Mutating a nanobody against the GIY-YIG domain of DP2720

The target is the GIY-YIG domain of the UPF0213 protein DP2720 from Desulfotalea psychrophila.

Target sequence: PAWFVYIVQCADGTLYTGITTNIARRITEHNSSAKGARYTRSRRPVMLVYRETCRDRSEASKREYAIKQLSPTRKRT

Starting nanobody, numbered sequentially along the chain: QLQLVESGGGLVQAGGSMRLSCAASRNVRSYLVGWHRQAPGKQRELVAKIEGGTTNYADSVKGRFTISRDNTKNTVYLQMNSLKVEDTAVYYCAALNLDKYKFYWGQGTQVTVSS

The predicted pose of the binder on its target:
């Protein structure tokens, strides 16, 4: 299956970056289940603001890492 | 702070064309700029994006919509052709600066496609 890198905007205006094979399912998890990330769970609701298709998981992980290195803080402010 | 202002929306018959404009308050050359839309009762979805010289489109609009940029006017356009009733939505311009990890929305412009 295709892999995606995505960014969501959280309720406090901050951004969260992740990877997934199913963006719709993952956004639902972020907004409504314990399977979402700790960061987004406390900042619901989140909204998809960016997606990028990657060839495989390895490419998506490298891209996610690169994007996360651009963040000015660990709290994603 | 980046401001984005959409214009060009309105009422159009199915099969018609419309061009949306997104005027930015400063140069957005280094931003990923996109158009999102939100139909009644649906989640907001990305329909087109431009980053540098590269464009990408949602499958539902490929071949019908074209995104373009005029950097001398700090403006991004969405040309919408062969419009369908299901294209009816509020269209939002958005800009992402990945280097600064910042994201900005415009206020939206309504597009209504009548049958």
């Amino acid at each position: 299956p295709a892999w995606f890198v995505y960014i969501v905007q959280c309720a406090d205006g901050t951004l969260y970056t992740g990877i997934t094979t199913n963006i719709a399912r993952r956004i639902t998890e972020h907004n409504s289940s314990a399977k979402g990330a700790r960061y987004t769970r406390s900042r619901r609701p989140v909204m998809l603001v960016y997606r990028e298709t990657c060839r495989d998981r390895s490419e998506a992980s490298k891209r996610e890492y690169a994007i996360k290195q651009l963040s000015p803080t660990r709290k994603r402010t | 702070q980046l401001q984005l202002v959409e214009s060009g929306g309105g009422l159009v018959q199915a099969g018609g064309s419309m061009r949306l404009s997104c005027a930015a308050s400063r140069n957005v050359r280094s931003y990923l700029v996109g158009w999102h839309r939100q139909a009644p009762g649906k989640q907001r979805e990305l329909v087109a994006k431009i980053e540098g010289g590269t464009t990408n489109y949602a499958d539902s609009v490929k071949g019908r919509f074209t995104i373009s940029r005029d950097n001398t006017k700090n403006t991004v356009y969405l040309q919408m052709n062969s419009l369908k009733v299901e294209d009816t939505a509020v269209y939002y311009c958005a800009a992402l600066n990945l280097d600064k990890y910042k994201f900005y929305w415009g206020q939206g412009t309504q597009v209504t496609v009548s049958s």

Every structure and binding effect described here is computed, and none is measured.

Round 1 changes the nanobody's CDR2 glutamate 51 to valine. The glutamate only grazes target Tyr50. The modelled interface holds level, so the starting design remains the incumbent, the best so far. Val51 finds no lasting partner, and there was probably little to lose.

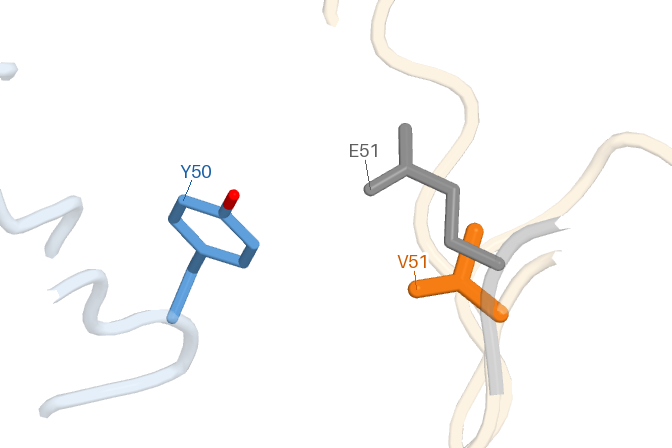
Glutamate 51 to valine beside target Tyr50, with the old side chain gray, the new one orange and the target blue. The close-ups each come from a single predicted structure, whose polar contacts are dashed; a bond that most other predictions lack is treated as absent in the text.

Round 2 mutates aspartate 99 to leucine in CDR3, where the aspartate brushes Leu70 on a target helix. The variant ties with the incumbent in silico and is set aside. Leu99 does rest against Leu70, but this hydrophobic pairing apparently adds little.

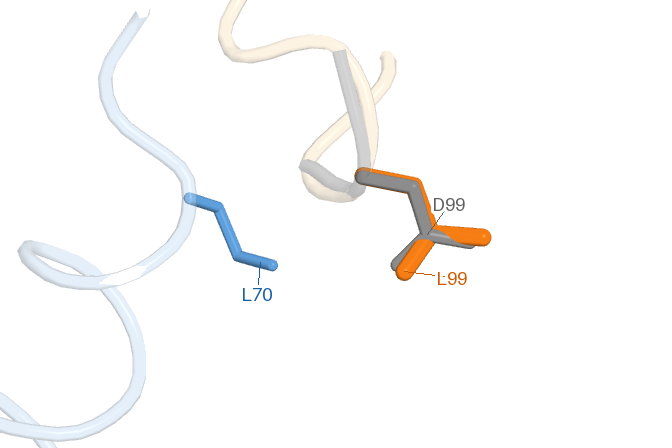
Aspartate 99 to leucine, with target Leu70.

Round 3 combines leucine 32 to tyrosine in CDR1 with phenylalanine 103 to tyrosine in CDR3. Leu32 lies against target Tyr50, and Phe103 against target Leu15 and Val49, all strand residues. The pair makes no appreciable computed difference and is dropped. Tyr32 still meets Tyr50, while Tyr103 keeps Val49 but leaves Leu15, suggesting that the latter contact is dispensable.

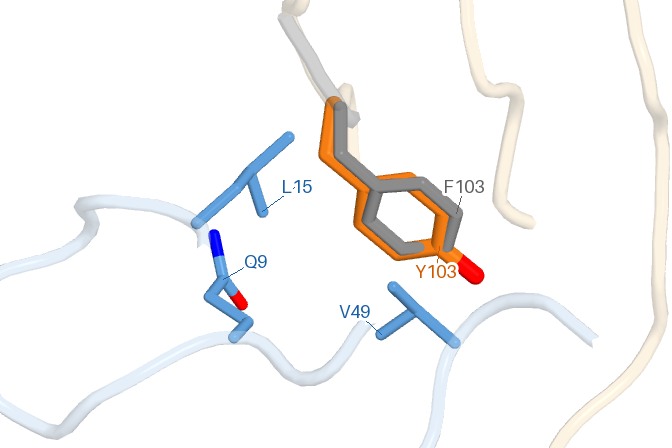
Phenylalanine 103 to tyrosine, with target Gln9, Leu15 and Val49.

Round 4 turns CDR2 lysine 49 to isoleucine. The lysine hydrogen-bonds to the backbone of target Arg51. Predicted performance is unchanged, and the incumbent stays. Ile49 packs against target Tyr50, binder Leu46 reaches target Leu48 and Tyr50, and the backbone of binder Tyr57 bonds to Arg51. These gains may be offset by losing the lysine's bond and one from binder Tyr101 to the backbone of target Thr17.

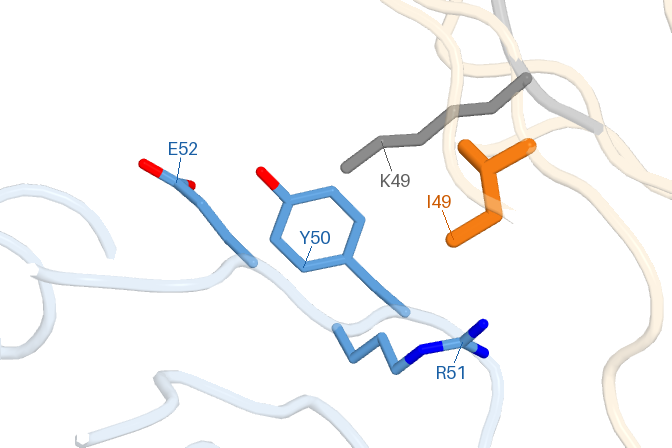
Lysine 49 to isoleucine, with target Tyr50, Arg51 and Glu52.

Round 5 pairs leucine 32 to alanine with aspartate 99 to serine, replacing residues that respectively touch target Tyr50 and skim target Leu70. The modelled interface improves, and this becomes the incumbent. Both new residues keep those contacts. Binder Lys49 and Glu51 now press on Tyr50, with Glu51 also hydrogen-bonding to it, although Tyr101 loses its bond to the target's Thr17 backbone. A smaller residue 32 may let CDR2 close in, but neither mutation can be credited separately.

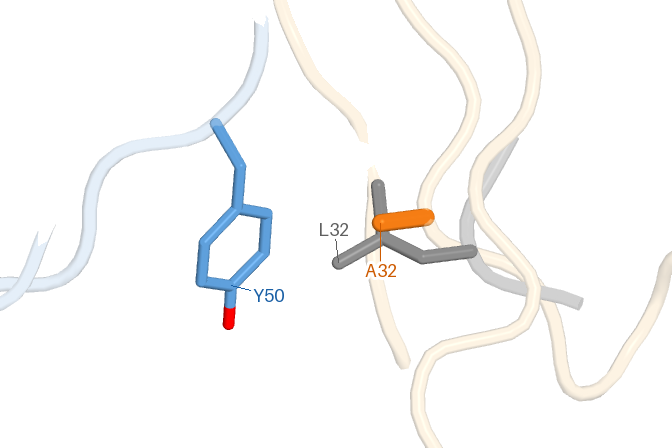
Leucine 32 to alanine, with target Tyr50.

Round 6 tries alanine 32 to tyrosine with phenylalanine 103 to leucine. The alanine contacts target Tyr50, the phenylalanine target Leu15 and Val49. In silico the result is a draw, so neither is kept. Tyr32 adds target Val49 and Leu103 adds target Gln9, but binder Glu51 loses its hydrogen bond, and binder Lys49 leaves Tyr50 and lies near the similarly positive target Arg51. Gains and costs plausibly cancel.

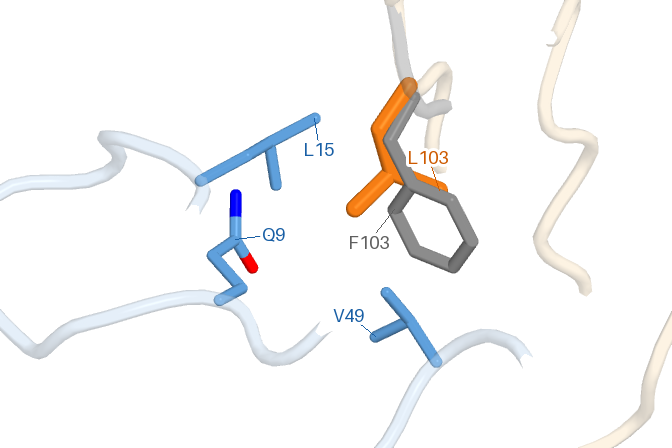
Phenylalanine 103 to leucine, with target Gln9, Leu15 and Val49.

Round 7 changes CDR3 leucine 98 to tyrosine. The leucine sits against Ile67 on the target helix. This variant underperforms badly in silico and is discarded. Tyr98 touches target Tyr50, Ile67 and Leu70 and hydrogen-bonds to Tyr50, and Tyr101 regains its backbone bond, while Lys49 loses its bond to target Arg51. The large ring may displace its neighbors, though the contacts hardly explain so steep a fall.

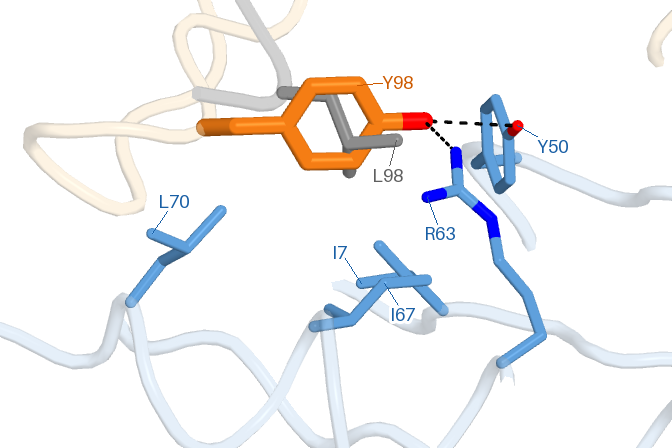
Leucine 98 to tyrosine, with target Tyr50, Ile67 and Leu70 among the residues drawn.

Round 8 mutates lysine 49 to methionine. In the incumbent, the lysine leans on target Tyr50 and bonds to the target's Arg51 backbone. Methionine outperforms it in silico and is carried forward. Met49 lies along both residues, and binder Asn56 also reaches Arg51. A flexible, uncharged chain probably suits a spot beside an aromatic ring and a positive charge. Isoleucine brought no gain in the earlier background, so shape or context seems to matter too.

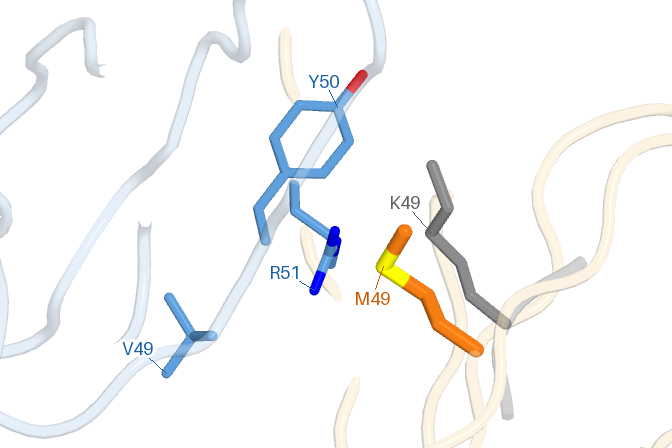
Lysine 49 to methionine, with target Val49, Tyr50 and Arg51.

Round 9 takes CDR3 lysine 100 to serine, where the lysine makes only glancing contact with target Leu70. The modelled interface deteriorates, and lysine stays. Ser100 has no stable contact, while other binder residues gain some with target Tyr50 and Arg51. These changes do not explain the decline.

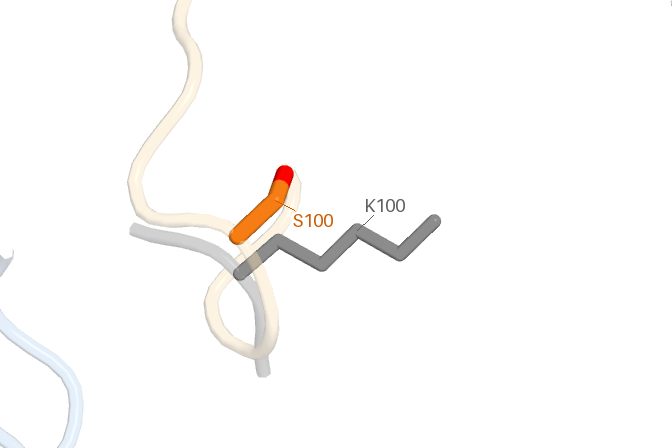
Lysine 100 to serine, with no target residue near enough to draw.

Round 10 joins glutamate 51 to tryptophan with leucine 96 to aspartate in CDR3. Both original residues contact target Tyr50, Glu51 through a hydrogen bond as well as packing. The pair underperforms by a wide margin in silico and is rejected. No reliable binding arrangement emerges, so new contacts cannot be read. Burying a charge at 96 could be costly, as could the bulk at 51.

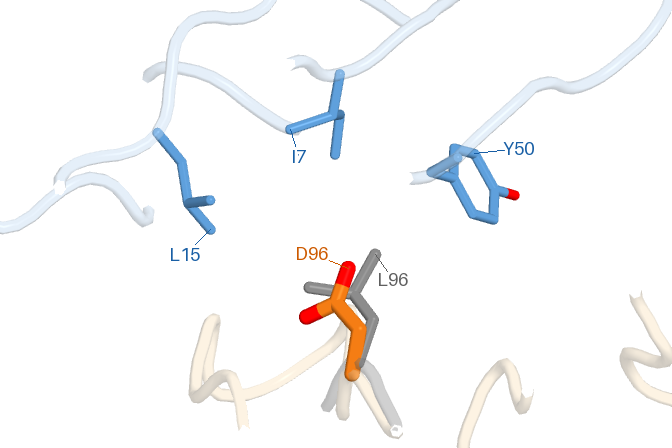
Leucine 96 to aspartate, laid onto the earlier design's pose, with target Ile7, Leu15 and Tyr50.

Round 11 tests asparagine 56 to histidine in CDR2 together with leucine 96 to isoleucine. Asn56 touches target Arg51, and Leu96 target Tyr50. The modelled interface is no better or worse, leaving the incumbent in place. Both contacts survive, Ile96 adds target Ile7, and binder Leu98 shifts from target Ile67 to Tyr50. Preserving each position's general chemistry probably explains the tolerance.

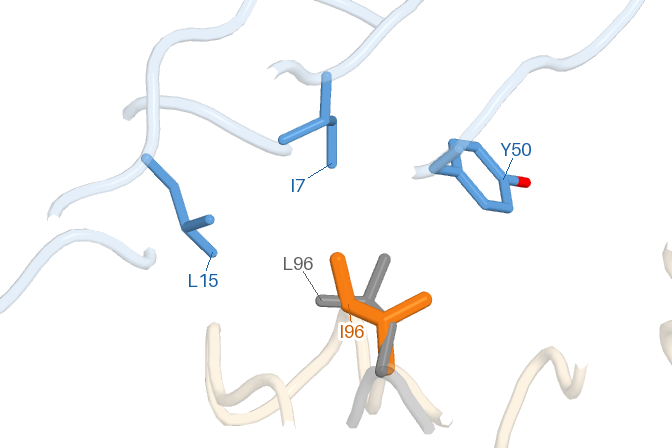
Leucine 96 to isoleucine, with target Ile7, Leu15 and Tyr50.

Round 12 changes CDR3 lysine 102 to arginine. The lysine has no persistent target contact. The variant matches the incumbent in silico and is not adopted. Arginine finds no partner either, so the swap presumably leaves the interface undisturbed.

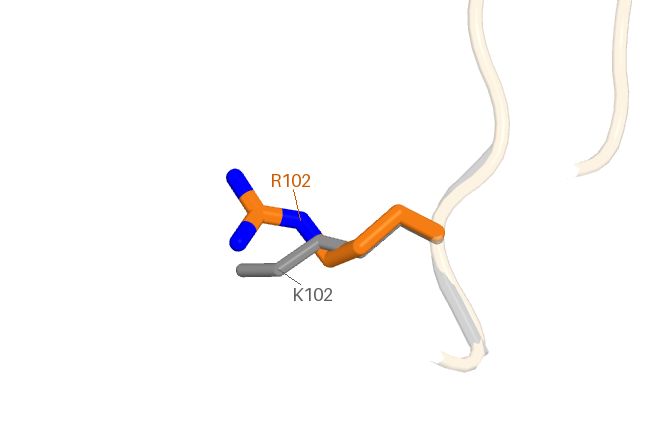
Lysine 102 to arginine, with no target residue near enough to draw.

Round 13 mutates phenylalanine 103 to isoleucine, replacing the ring that rests on target Leu15 and Val49. The modelled interface improves, giving a new incumbent. Ile103 keeps only Val49, but framework Trp105 now reaches that residue too, Tyr101 recovers its bond to the target's Thr17 backbone, and Leu98 moves from target Ile67 to Tyr50. A compact side chain branched near the backbone may let its neighbors settle. Leucine and tyrosine were tried only alongside another mutation, so they offer no clean comparison.

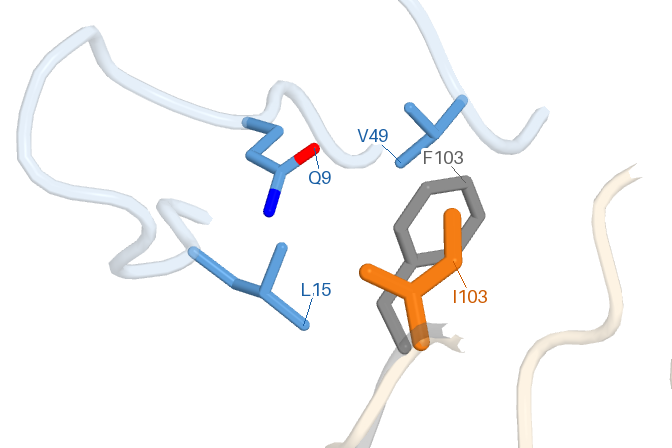
Phenylalanine 103 to isoleucine, with target Gln9, Leu15 and Val49.

Round 14 takes lysine 102 to alanine. By now the lysine just brushes target Leu15. Computed performance stays flat, and lysine is retained. Alanine makes the same faint contact, which suggests, as arginine did, that this side chain matters little.

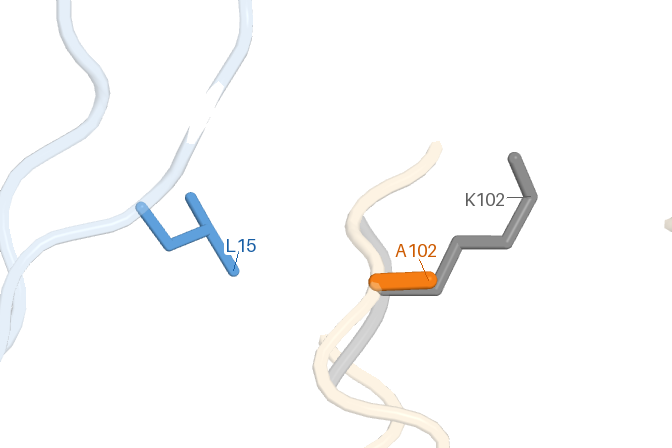
Lysine 102 to alanine, with target Leu15.

Round 15 changes CDR3 tyrosine 101 to lysine. The tyrosine nestles among target Leu15, Ile67, Leu70 and Ser71, hydrogen-bonding to the backbones of Leu15 and Thr17 and to the Thr17 side chain. Lysine underperforms in silico and is dropped. It bonds to the backbones of target Ile67 and Leu70 and touches Ile67 and Pro72, while binder Glu51 gains a salt bridge to target Arg63. These apparently cannot replace a ring and hydroxyl that span strand and helix.

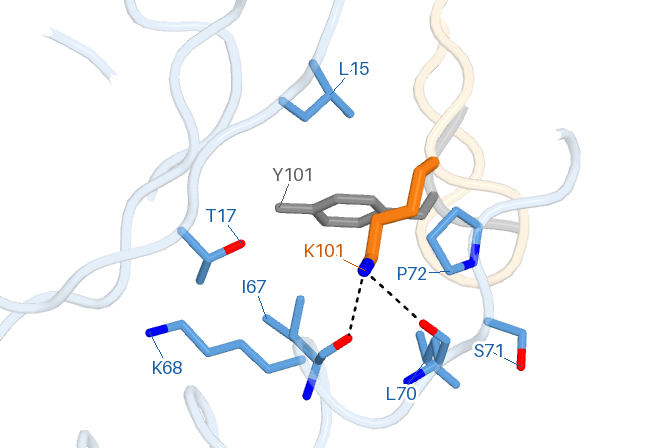
Tyrosine 101 to lysine, with target residues including Leu15, Thr17, Ile67, Leu70 and Pro72.

Round 16 turns isoleucine 103 to arginine, where the isoleucine contacts target Val49. The modelled interface deteriorates sharply, and the incumbent stands. Arg103 keeps Val49 and hydrogen-bonds to target Gln9, while binder Met49 loses target Arg51. The new bond probably fails to repay placing a charge on a largely hydrophobic patch.

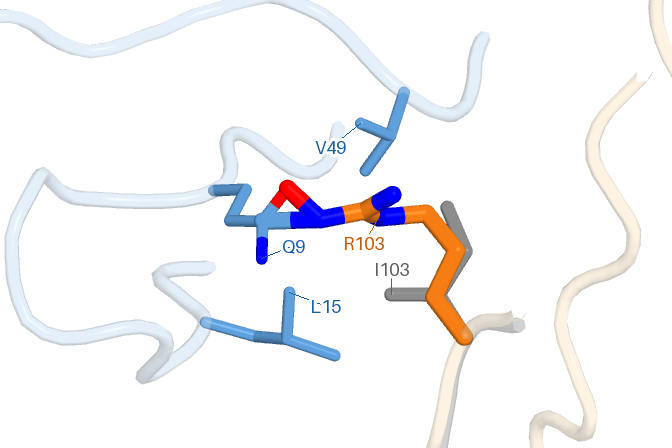
Isoleucine 103 to arginine, with target Gln9, Leu15 and Val49.

Round 17 combines alanine 32 to methionine with methionine 49 to phenylalanine. Both current residues touch target Tyr50, and Met49 also meets target Arg51. In silico the variant underperforms heavily and is discarded. Met32 keeps Tyr50, but Phe49 merely skims Arg51, and binder Glu51 loses Tyr50 altogether. The added bulk may crowd this cluster. Blame cannot be divided, although earlier variants tolerated a large tyrosine at 32.

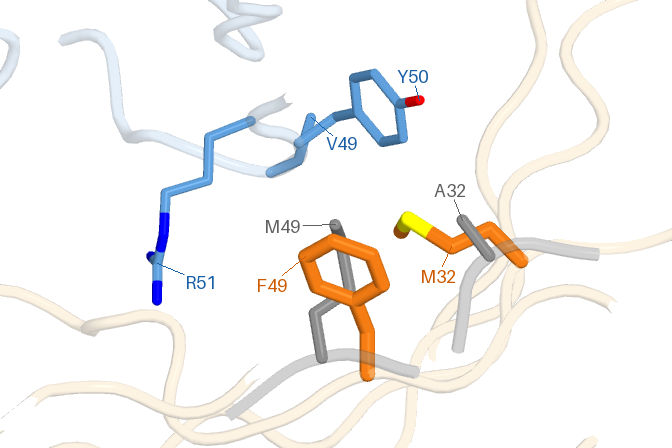
Methionine 49 to phenylalanine and alanine 32 to methionine, with target Val49, Tyr50 and Arg51.

The best design is the one from round 13, which far outperforms the start in silico and has a confidently predicted interface. It carries leucine 32 to alanine, lysine 49 to methionine, aspartate 99 to serine and phenylalanine 103 to isoleucine.

Final sequence: QLQLVESGGGLVQAGGSMRLSCAASRNVRSYAVGWHRQAPGKQRELVAMIEGGTTNYADSVKGRFTISRDNTKNTVYLQMNSLKVEDTAVYYCAALNLSKYKIYWGQGTQVTVSS

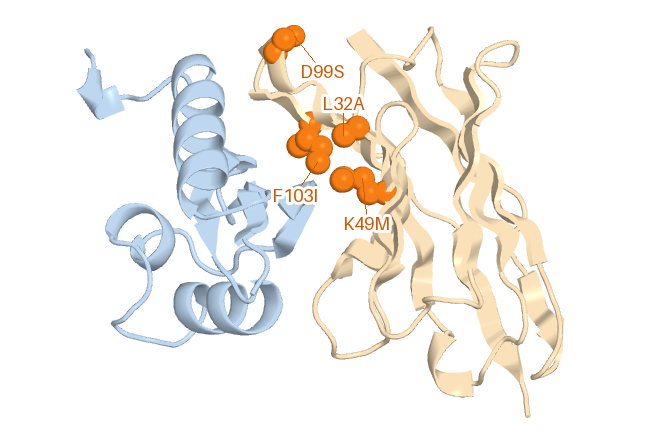
The final complex, with the target pale blue, the binder pale orange and the mutated side chains as orange spheres.

The predictions favor a binder that covers the target's strands with modestly sized hydrophobic side chains. Around target Tyr50, that means Ala32 (gained together with Ser99), a flexible, neutral Met49, leucine or isoleucine at 96 and Leu98, with Glu51 supplying a hydrogen bond. Over target Met47, Leu48 and Val49, they favor Ile103 alongside framework His36, Arg44, Leu46 and Trp105, although those framework residues were never varied. They also favor keeping binder Tyr101, which links the target's helix to Leu15 and Thr17, and Lys100, for reasons the contacts leave unclear. Position 102 appears tolerant.

The predictions disfavor lysine at 101, arginine at 103 and tyrosine at 98, as well as Trp51 paired with Asp96 and Met32 paired with Phe49. Extra contacts from a mutated residue are a poor guide here: each modelled improvement comes with neighboring binder residues engaging the target more fully.